# Substitutions in a minibinder against a Legionella CheW-like protein

The surface covered by this binder combines strands, loops and a short helical turn, with hydrophobic side chains lying among charged ones. It belongs to a CheW-like domain-containing protein from Legionella, and the sequence may represent just one domain. The binder was a helical, 67-residue miniprotein.

Target: MQFEKNIEYSQLRLSKIVEEKQAFIRFVMCGSYYALDFQHVNEVVEIPVITPYPETIPGHLGVVNLSGQILPVLDFTGEYIKINRISSLQNSGLLLVVNFTKDNPFGLIIKHPRRVEAAKKLLTSSTINIDGLPVRILRQCDFDSKENES

Starting binder: PERAREVLRQVRKLVFNLIIDADSEEQVQELLEAFREFVKELEKAKSDKEADELKRKYTEKLRALIN

Predicted complex (target, then binder):
């Protein structure tokens, strides 16, 4: 009667909680899949002209001017700095603008951005399966050591 | 100039949301091409009414590209 209906509603609520999902932007960098929490992505745009630093800075490709805002473009995988021609990057990908903190947005060069979801319970791992693919979930700490070295 | 900047922001936000839901790389390139066309037309707009008309036209065009 009333208890049984209350139990049934509680089980329905628990089922929805277990299936609760978190939104991400999934993308490709250098042939591997990554994802960032949707809340930390400002936008995806065509890559503006990248101005390289006068001297190579580990983990950095340079800076871009995005509608008057100057932000660094990072080389998270370490593979883009090995390319002699940064212009080939500008023609083959998109700029993902990331904002873990509002004061320090940065850009990543990515391909194939896609809205995806993953069950919240899987997010204790840094690599999870999304739609049959291994995807590395990037968090702010994955970027902090490179900032400390500059 | 304020209305044009707001229109640009709104259409850019729409393009971002369409890109991440696109079914193919071809659709992404079509969205980007339409956005570039929009920006060029918006730069020619001489009034808030023209900016609003461009927003309506390109919102319709952009959404149609995704089907």
């Amino acid at each position: 009667m009333q208890f049984e209906k209350n139990i049934e509603y509680s089980q329905l609520r628990l089922s929805k909680i277990v299936e609760e999902k978190q939104a991400f932007i999934r993308f490709v960098m250098c042939g591997s899949y990554y994802a960032l929490d949707f809340q930390h992505v400002n936008e995806v745009v065509e890559i503006p002209v990248i101005t390289p630093y006068p001297e190579t800075i580990p983990g950095h490709l340079g800076v871009v001017n995005l509608s008057g805002q100057i932000l660094p473009v990072l080389d998270f995988t370490g593979e883009y700095i090995k390319i002699n021609r940064i212009s080939s990057l500008q023609n083959s990908g998109l700029l993902l603008v990331v904002n873990f903190t509002k004061d320090n947005p940065f850009g990543l060069i990515i391909k194939h951005p896609r809205r995806v979801e993953a069950a919240k319970k899987l997010l204790t791992s840094s690599t999870i399966n999304i739609d049959g693919l291994p995807v590395r979930i990037l968090r702010q700490c994955d970027f902090d050591s490179k900032e400390n070295e500059s | 100039p304020e209305r044009a900047r707001e229109v640009l922001r709104q259409v850019r936000k729409l393009v971002f949301n369409l890109i991440i839901d696109a079914d193919s790389e071809e659709q992404v390139q079509e969205l980007l091409e339409a956005f570039r066309e929009f920006v060029k037309e918006l730069e020619k707009a001489k009034s808030d009414k023209e900016a609003d008309e461009l927003k309506r036209k390109y919102t319709e065009k952009l959404r149609a590209l995704i089907n």

All structures and binding outcomes here were computed, and none was measured. Each mutant was built from, and compared with, the best design so far, called the current lead. Substitutions are always in the binder, and target residues are marked as such.

## F16V and I20A

In the first helix, F16 rested against target F38, V41, E43 and V44, while I20 met target I25, F38, R114 and R115. With both substitutions, predicted binding went up sharply, and the mutant became the current lead.

The smaller residues kept nearly all those contacts, including a backbone hydrogen bond from position 20 to target R115. Binder K13 gained hydrogen bonds to the backbone of target F38 and V41, and binder N17 reached target F38, though E25 lost its bond to target H112. Less bulk probably let the helix settle closer, but neither substitution can be credited alone.

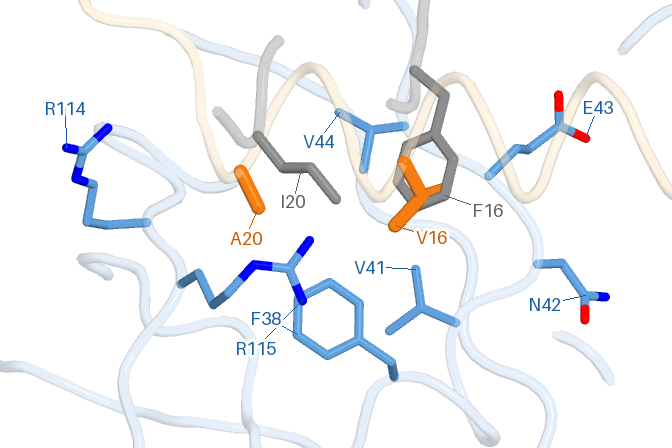
F16V and I20A near target F38, V41, E43, V44, R114 and R115, with old side chains gray, new ones orange and target residues blue. In every panel, a dashed line is a polar contact in that particular model; the text goes by what most predictions agree on, which may be fewer bonds.

## D21Y and F35E

D21 formed a salt bridge with target R115, and F35, in the second helix, had no consistent partner. The pair was computed to bind far more weakly.

No reliable binding geometry emerged. Losing the salt bridge or disturbing the binder's own packing could each have contributed.

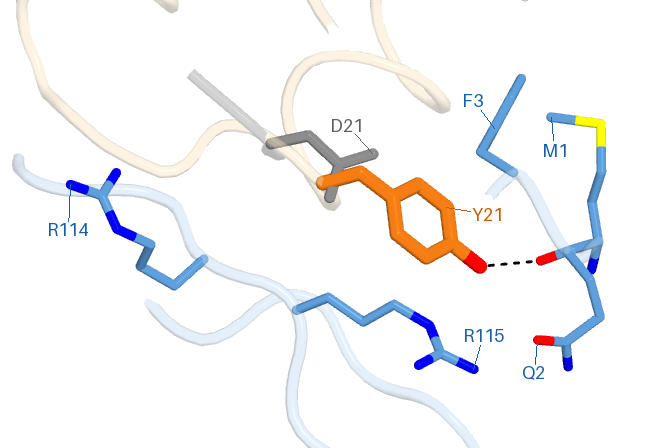
D21Y with target M1, Q2, F3, R114 and R115.

## D21N

This mutant changed only D21, the partner of target R115, to its neutral counterpart. It seemed to leave predicted affinity much lower.

N21 made a backbone hydrogen bond to target R114 but no salt bridge, and binder K13 and N17 lost hydrogen bonds. Since asparagine is about the same size, charge probably mattered.

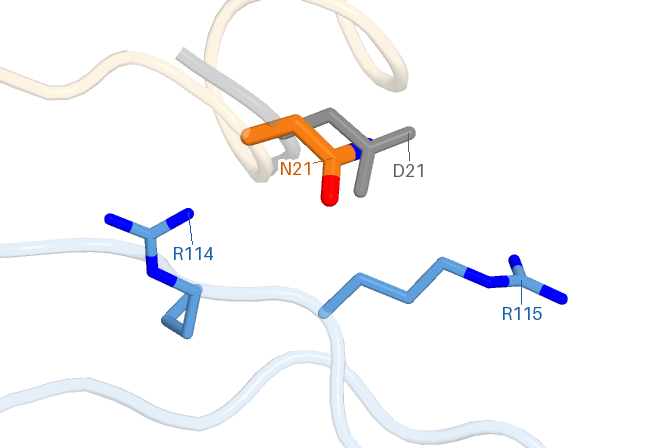
D21N beside target R114 and R115.

## E25N

E25, in the second helix, only grazed target H112. Modelled affinity after E25N stood far below that of the current lead.

The complex could not be placed with confidence, a result that so slight a contact does not explain.

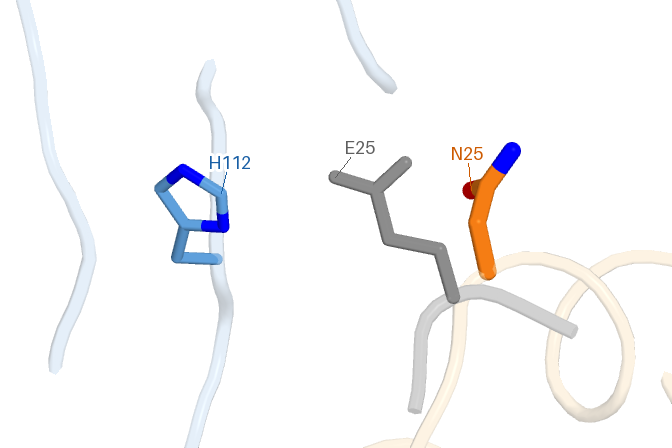
E25N near target H112.

## R12I and I19V

R12 lay against target E43 in a salt bridge, and I19 touched target V44 and P113. Predicted binding fell steeply with this pair.

The mutant had no dependable docking position. Isoleucine cannot pair with a glutamate, which is one possible cause, although both positions changed together.

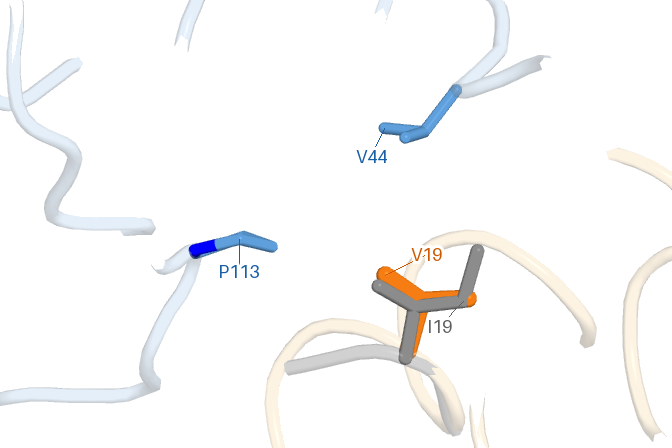
I19V overlaid on the earlier design's pose, with target V44 and P113.

## V16I

V16 sat among target F38, V41, E43 and V44, and isoleucine added one carbon. The computed result was much weaker binding.

I16 lost target V44, binder K13 lost its bonds to the target backbone, and N17 left target F38. Even this little extra bulk seemed to prop the helix away.

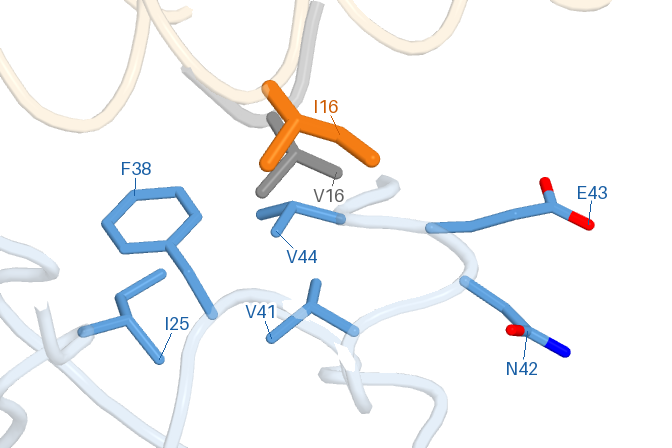
V16I among target I25, F38 and V41 to V44.

## N17E

N17 touched target F38 and hydrogen-bonded to target R115. N17E appeared to leave predicted affinity higher, and it was carried forward.

E17 kept the F38 contact and formed a salt bridge with target R115. Glutamate probably suited the site because its methylenes could lie against the ring while its charge reached the arginine.

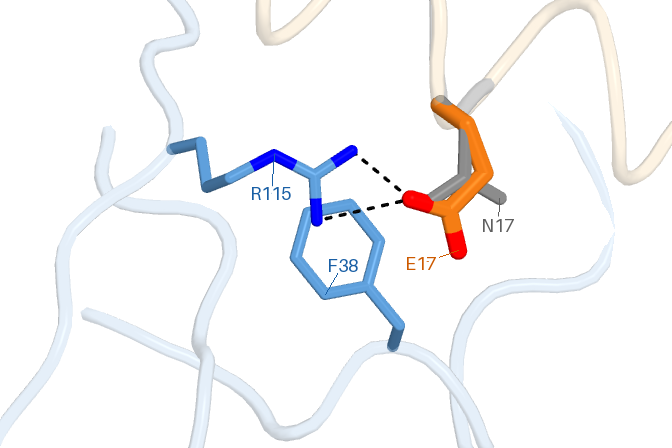
N17E with target F38 and R115.

## Q29E and L32I

In the second helix, Q29 brushed target E46, and L32 leaned on target V45 and E46. Expected affinity after both substitutions stood well below the current lead's.

The modelled placement became uncertain. A new negative charge might have repelled target E46, or the branched isoleucine might have fitted poorly.

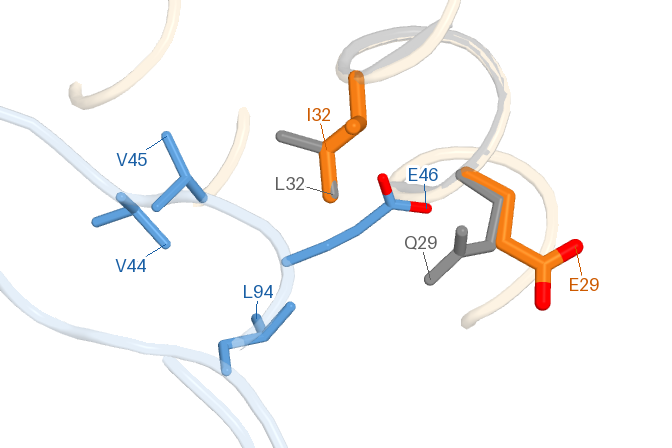
Q29E and L32I overlaid on the earlier design's pose, with target V44, V45, E46 and L94.

## E17A

E17 contacted target F38 and paired with target R115. With alanine there, predicted binding went down a long way.

A17 scarcely reached F38 and made no salt bridge, and binder L32 lost target V45. Position 17 apparently needed more than a methyl group could offer.

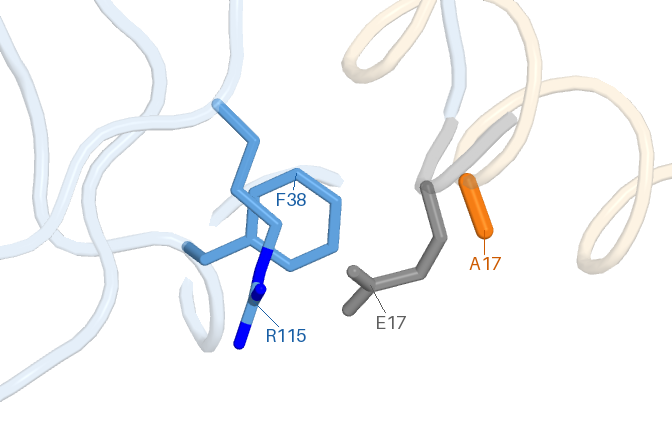
E17A with target F38 and R115.

## D21S

D21, which shared target R115 with binder E17, became serine. Binding was computed to be far weaker.

S21 made a backbone hydrogen bond to target R114, but the salt bridges from both binder positions disappeared. As with asparagine, a neutral polar group seemed a poor replacement for the acid.

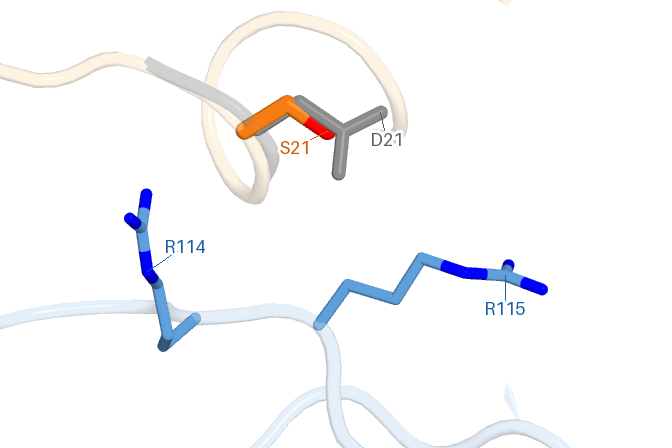
D21S beside target R114 and R115.

## V16M and A22R

V16 occupied the patch around target V41 and V44, while A22, in the loop between the helices, made a backbone hydrogen bond to target R114. Together the substitutions left predicted affinity much lower.

No trustworthy complex resulted. Methionine may have crowded the patch, or the new arginine may have been repelled by the target's arginines.

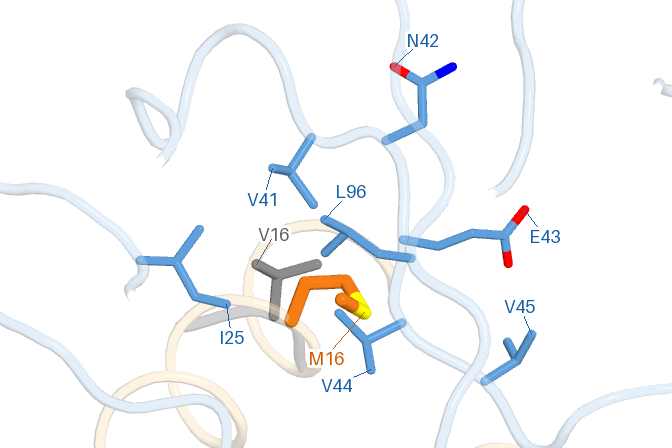
V16M overlaid on the earlier design's pose, with target I25, V41 to V45 and L96.

## E17D and A22L

E17 spanned target F38 and R115, and A22 bonded through the backbone to target R114. This mutant's modelled affinity stood far below that of the current lead.

D17 retained the salt bridge but missed F38, and L22 hardly met R114. Binder K13 lost its hydrogen bonds, and V16 lost target V44. Either the shorter acid or the bulkier loop residue could have shifted the helix.

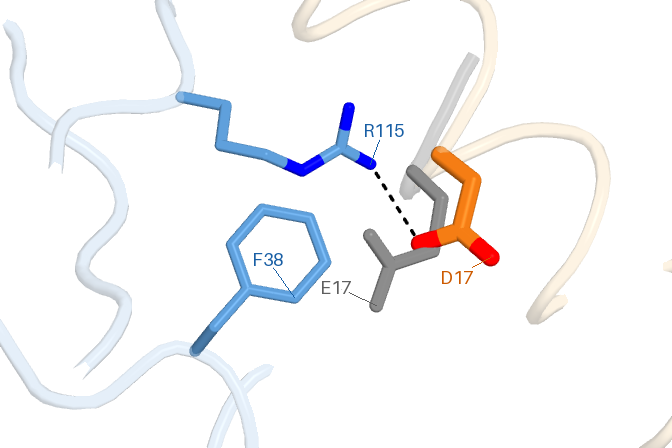
E17D with target F38 and R115.

## K13E

K13 donated hydrogen bonds to the backbone of target F38 and V41. When its charge was reversed, predicted binding went down.

E13 found no lasting partner, although binder R12 gained a contact with target N42. The likely reason was that glutamate cannot donate hydrogen bonds to backbone carbonyls.

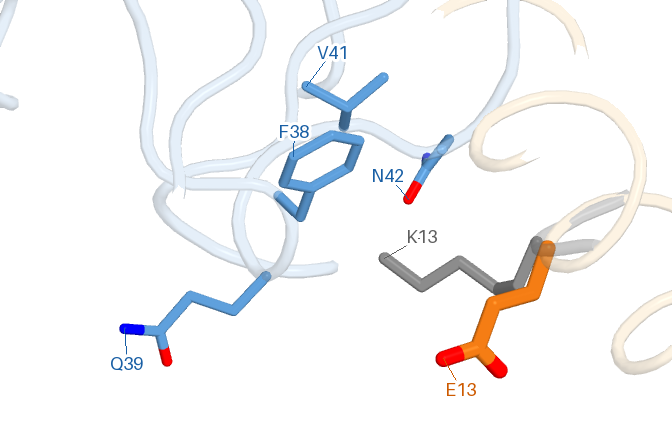
K13E near target F38, Q39, V41 and N42.

## V16R and V28L

V16 nestled between target F38 and V44, and V28, in the second helix, touched target L94. The calculation gave much weaker binding for the pair.

The binder's position was left unresolved. A long, charged arginine in a snug, mostly hydrophobic site was the likelier culprit, though V28L was never tested alone.

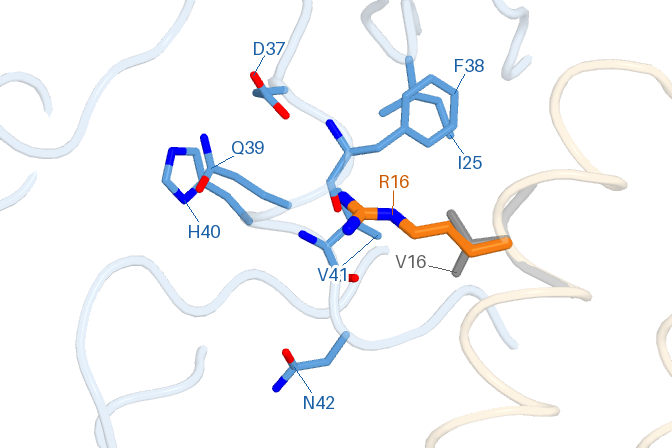
V16R overlaid on the earlier design's pose, with target I25 and D37 to N42.

## I19V and F35Y

I19 rested on target V44 and P113, while F35 only skimmed target E43. The two substitutions appeared to raise predicted affinity, and both entered the current lead.

V19 kept both contacts, and Y35 hydrogen-bonded to target E43, presumably through its added hydroxyl. That bond may explain the gain, but F35Y was not isolated. Valine's acceptance here suggested that R12I had caused the earlier loss.

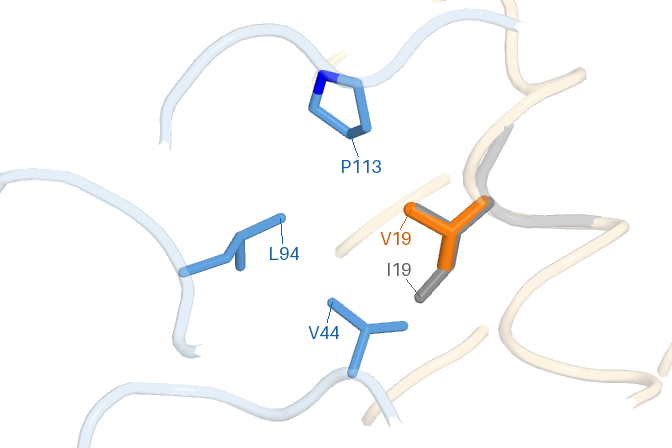
I19V with target V44, L94 and P113.

## A20T

A20 fitted against target I25, F38, R114 and R115, with a backbone hydrogen bond to R115. Predicted affinity after A20T stood far below the current lead's.

T20 kept these contacts and added target P113. However, binder V19 lost P113, E17 lost its salt bridge and K13 lost its bond to target F38. The branched side chain seemed to gain contact by displacing its neighbours.

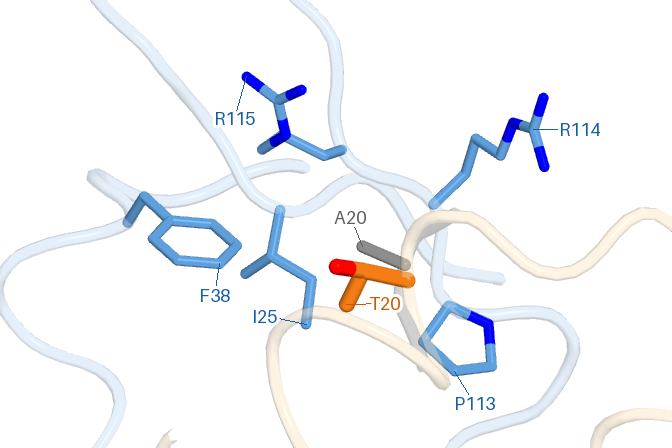
A20T among target I25, F38, P113, R114 and R115.

## V16T and L32F

V16 contacted target F38, V41, E43 and V44, and L32 lay on target V45. With both replaced, predicted binding dropped greatly.

T16 hydrogen-bonded to the backbone of target V44 but lost F38 and V41, while F32 spread onto target E46 and L94. The binder gained polar links to target H112 and R114, yet K13 lost all its bonds to the target backbone. Either substitution might have tilted the binder away from the F38 side.

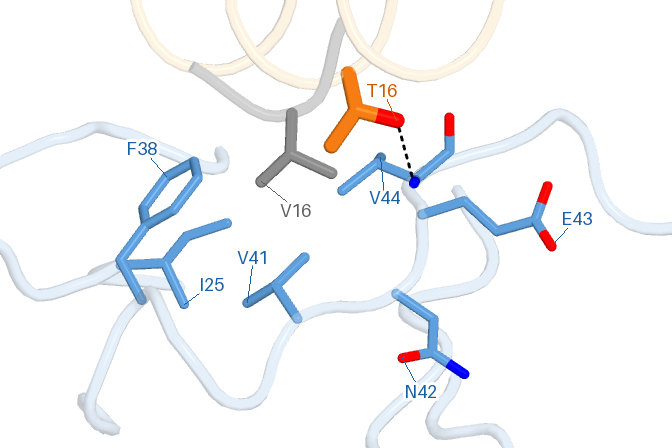
V16T among target I25, F38 and V41 to V44.

## What the predictions favor on this target

The best design carried F16V, N17E, I19V, I20A and F35Y. It had a confidently modelled interface and was predicted to bind far better than the starting binder.

Final binder: PERAREVLRQVRKLVVELVADADSEEQVQELLEAYREFVKELEKAKSDKEADELKRKYTEKLRALIN

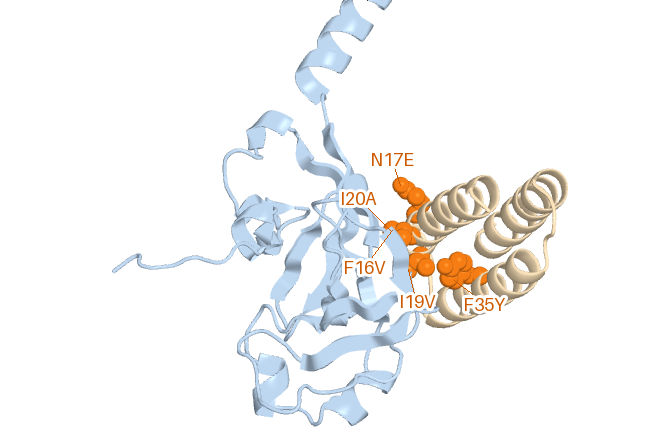
The final complex, with the target pale blue, the binder pale orange and side chains that differ from the start as orange spheres.

The predictions favored small hydrophobic residues at the centre of the first helix: valine at 16 against target F38, V41 and V44, and alanine at 20 against target I25 and F38. Valine at 19 was enough to cover target V44 and P113.

Around this core they favored complementary polar groups. Binder E17 and D21 paired with target R115, K13 bonded to the backbone of target F38, Q39 and V41, and R12 paired with target E43. The loop backbone at A22 met target R114. In the second helix, V28 and L32 covered target L94 and V45, Y35 bonded to target E43, and R36 paired with target E46, though their individual contributions were not isolated.

The changes to avoid, by these predictions, were added bulk at 16 or 20, loss of the acid at 17 or 21, charge reversal at 13 and, for unclear reasons, asparagine at 25. New contacts tended not to pay when they came at the cost of the K13 hydrogen bonds or the salt bridges to target R115.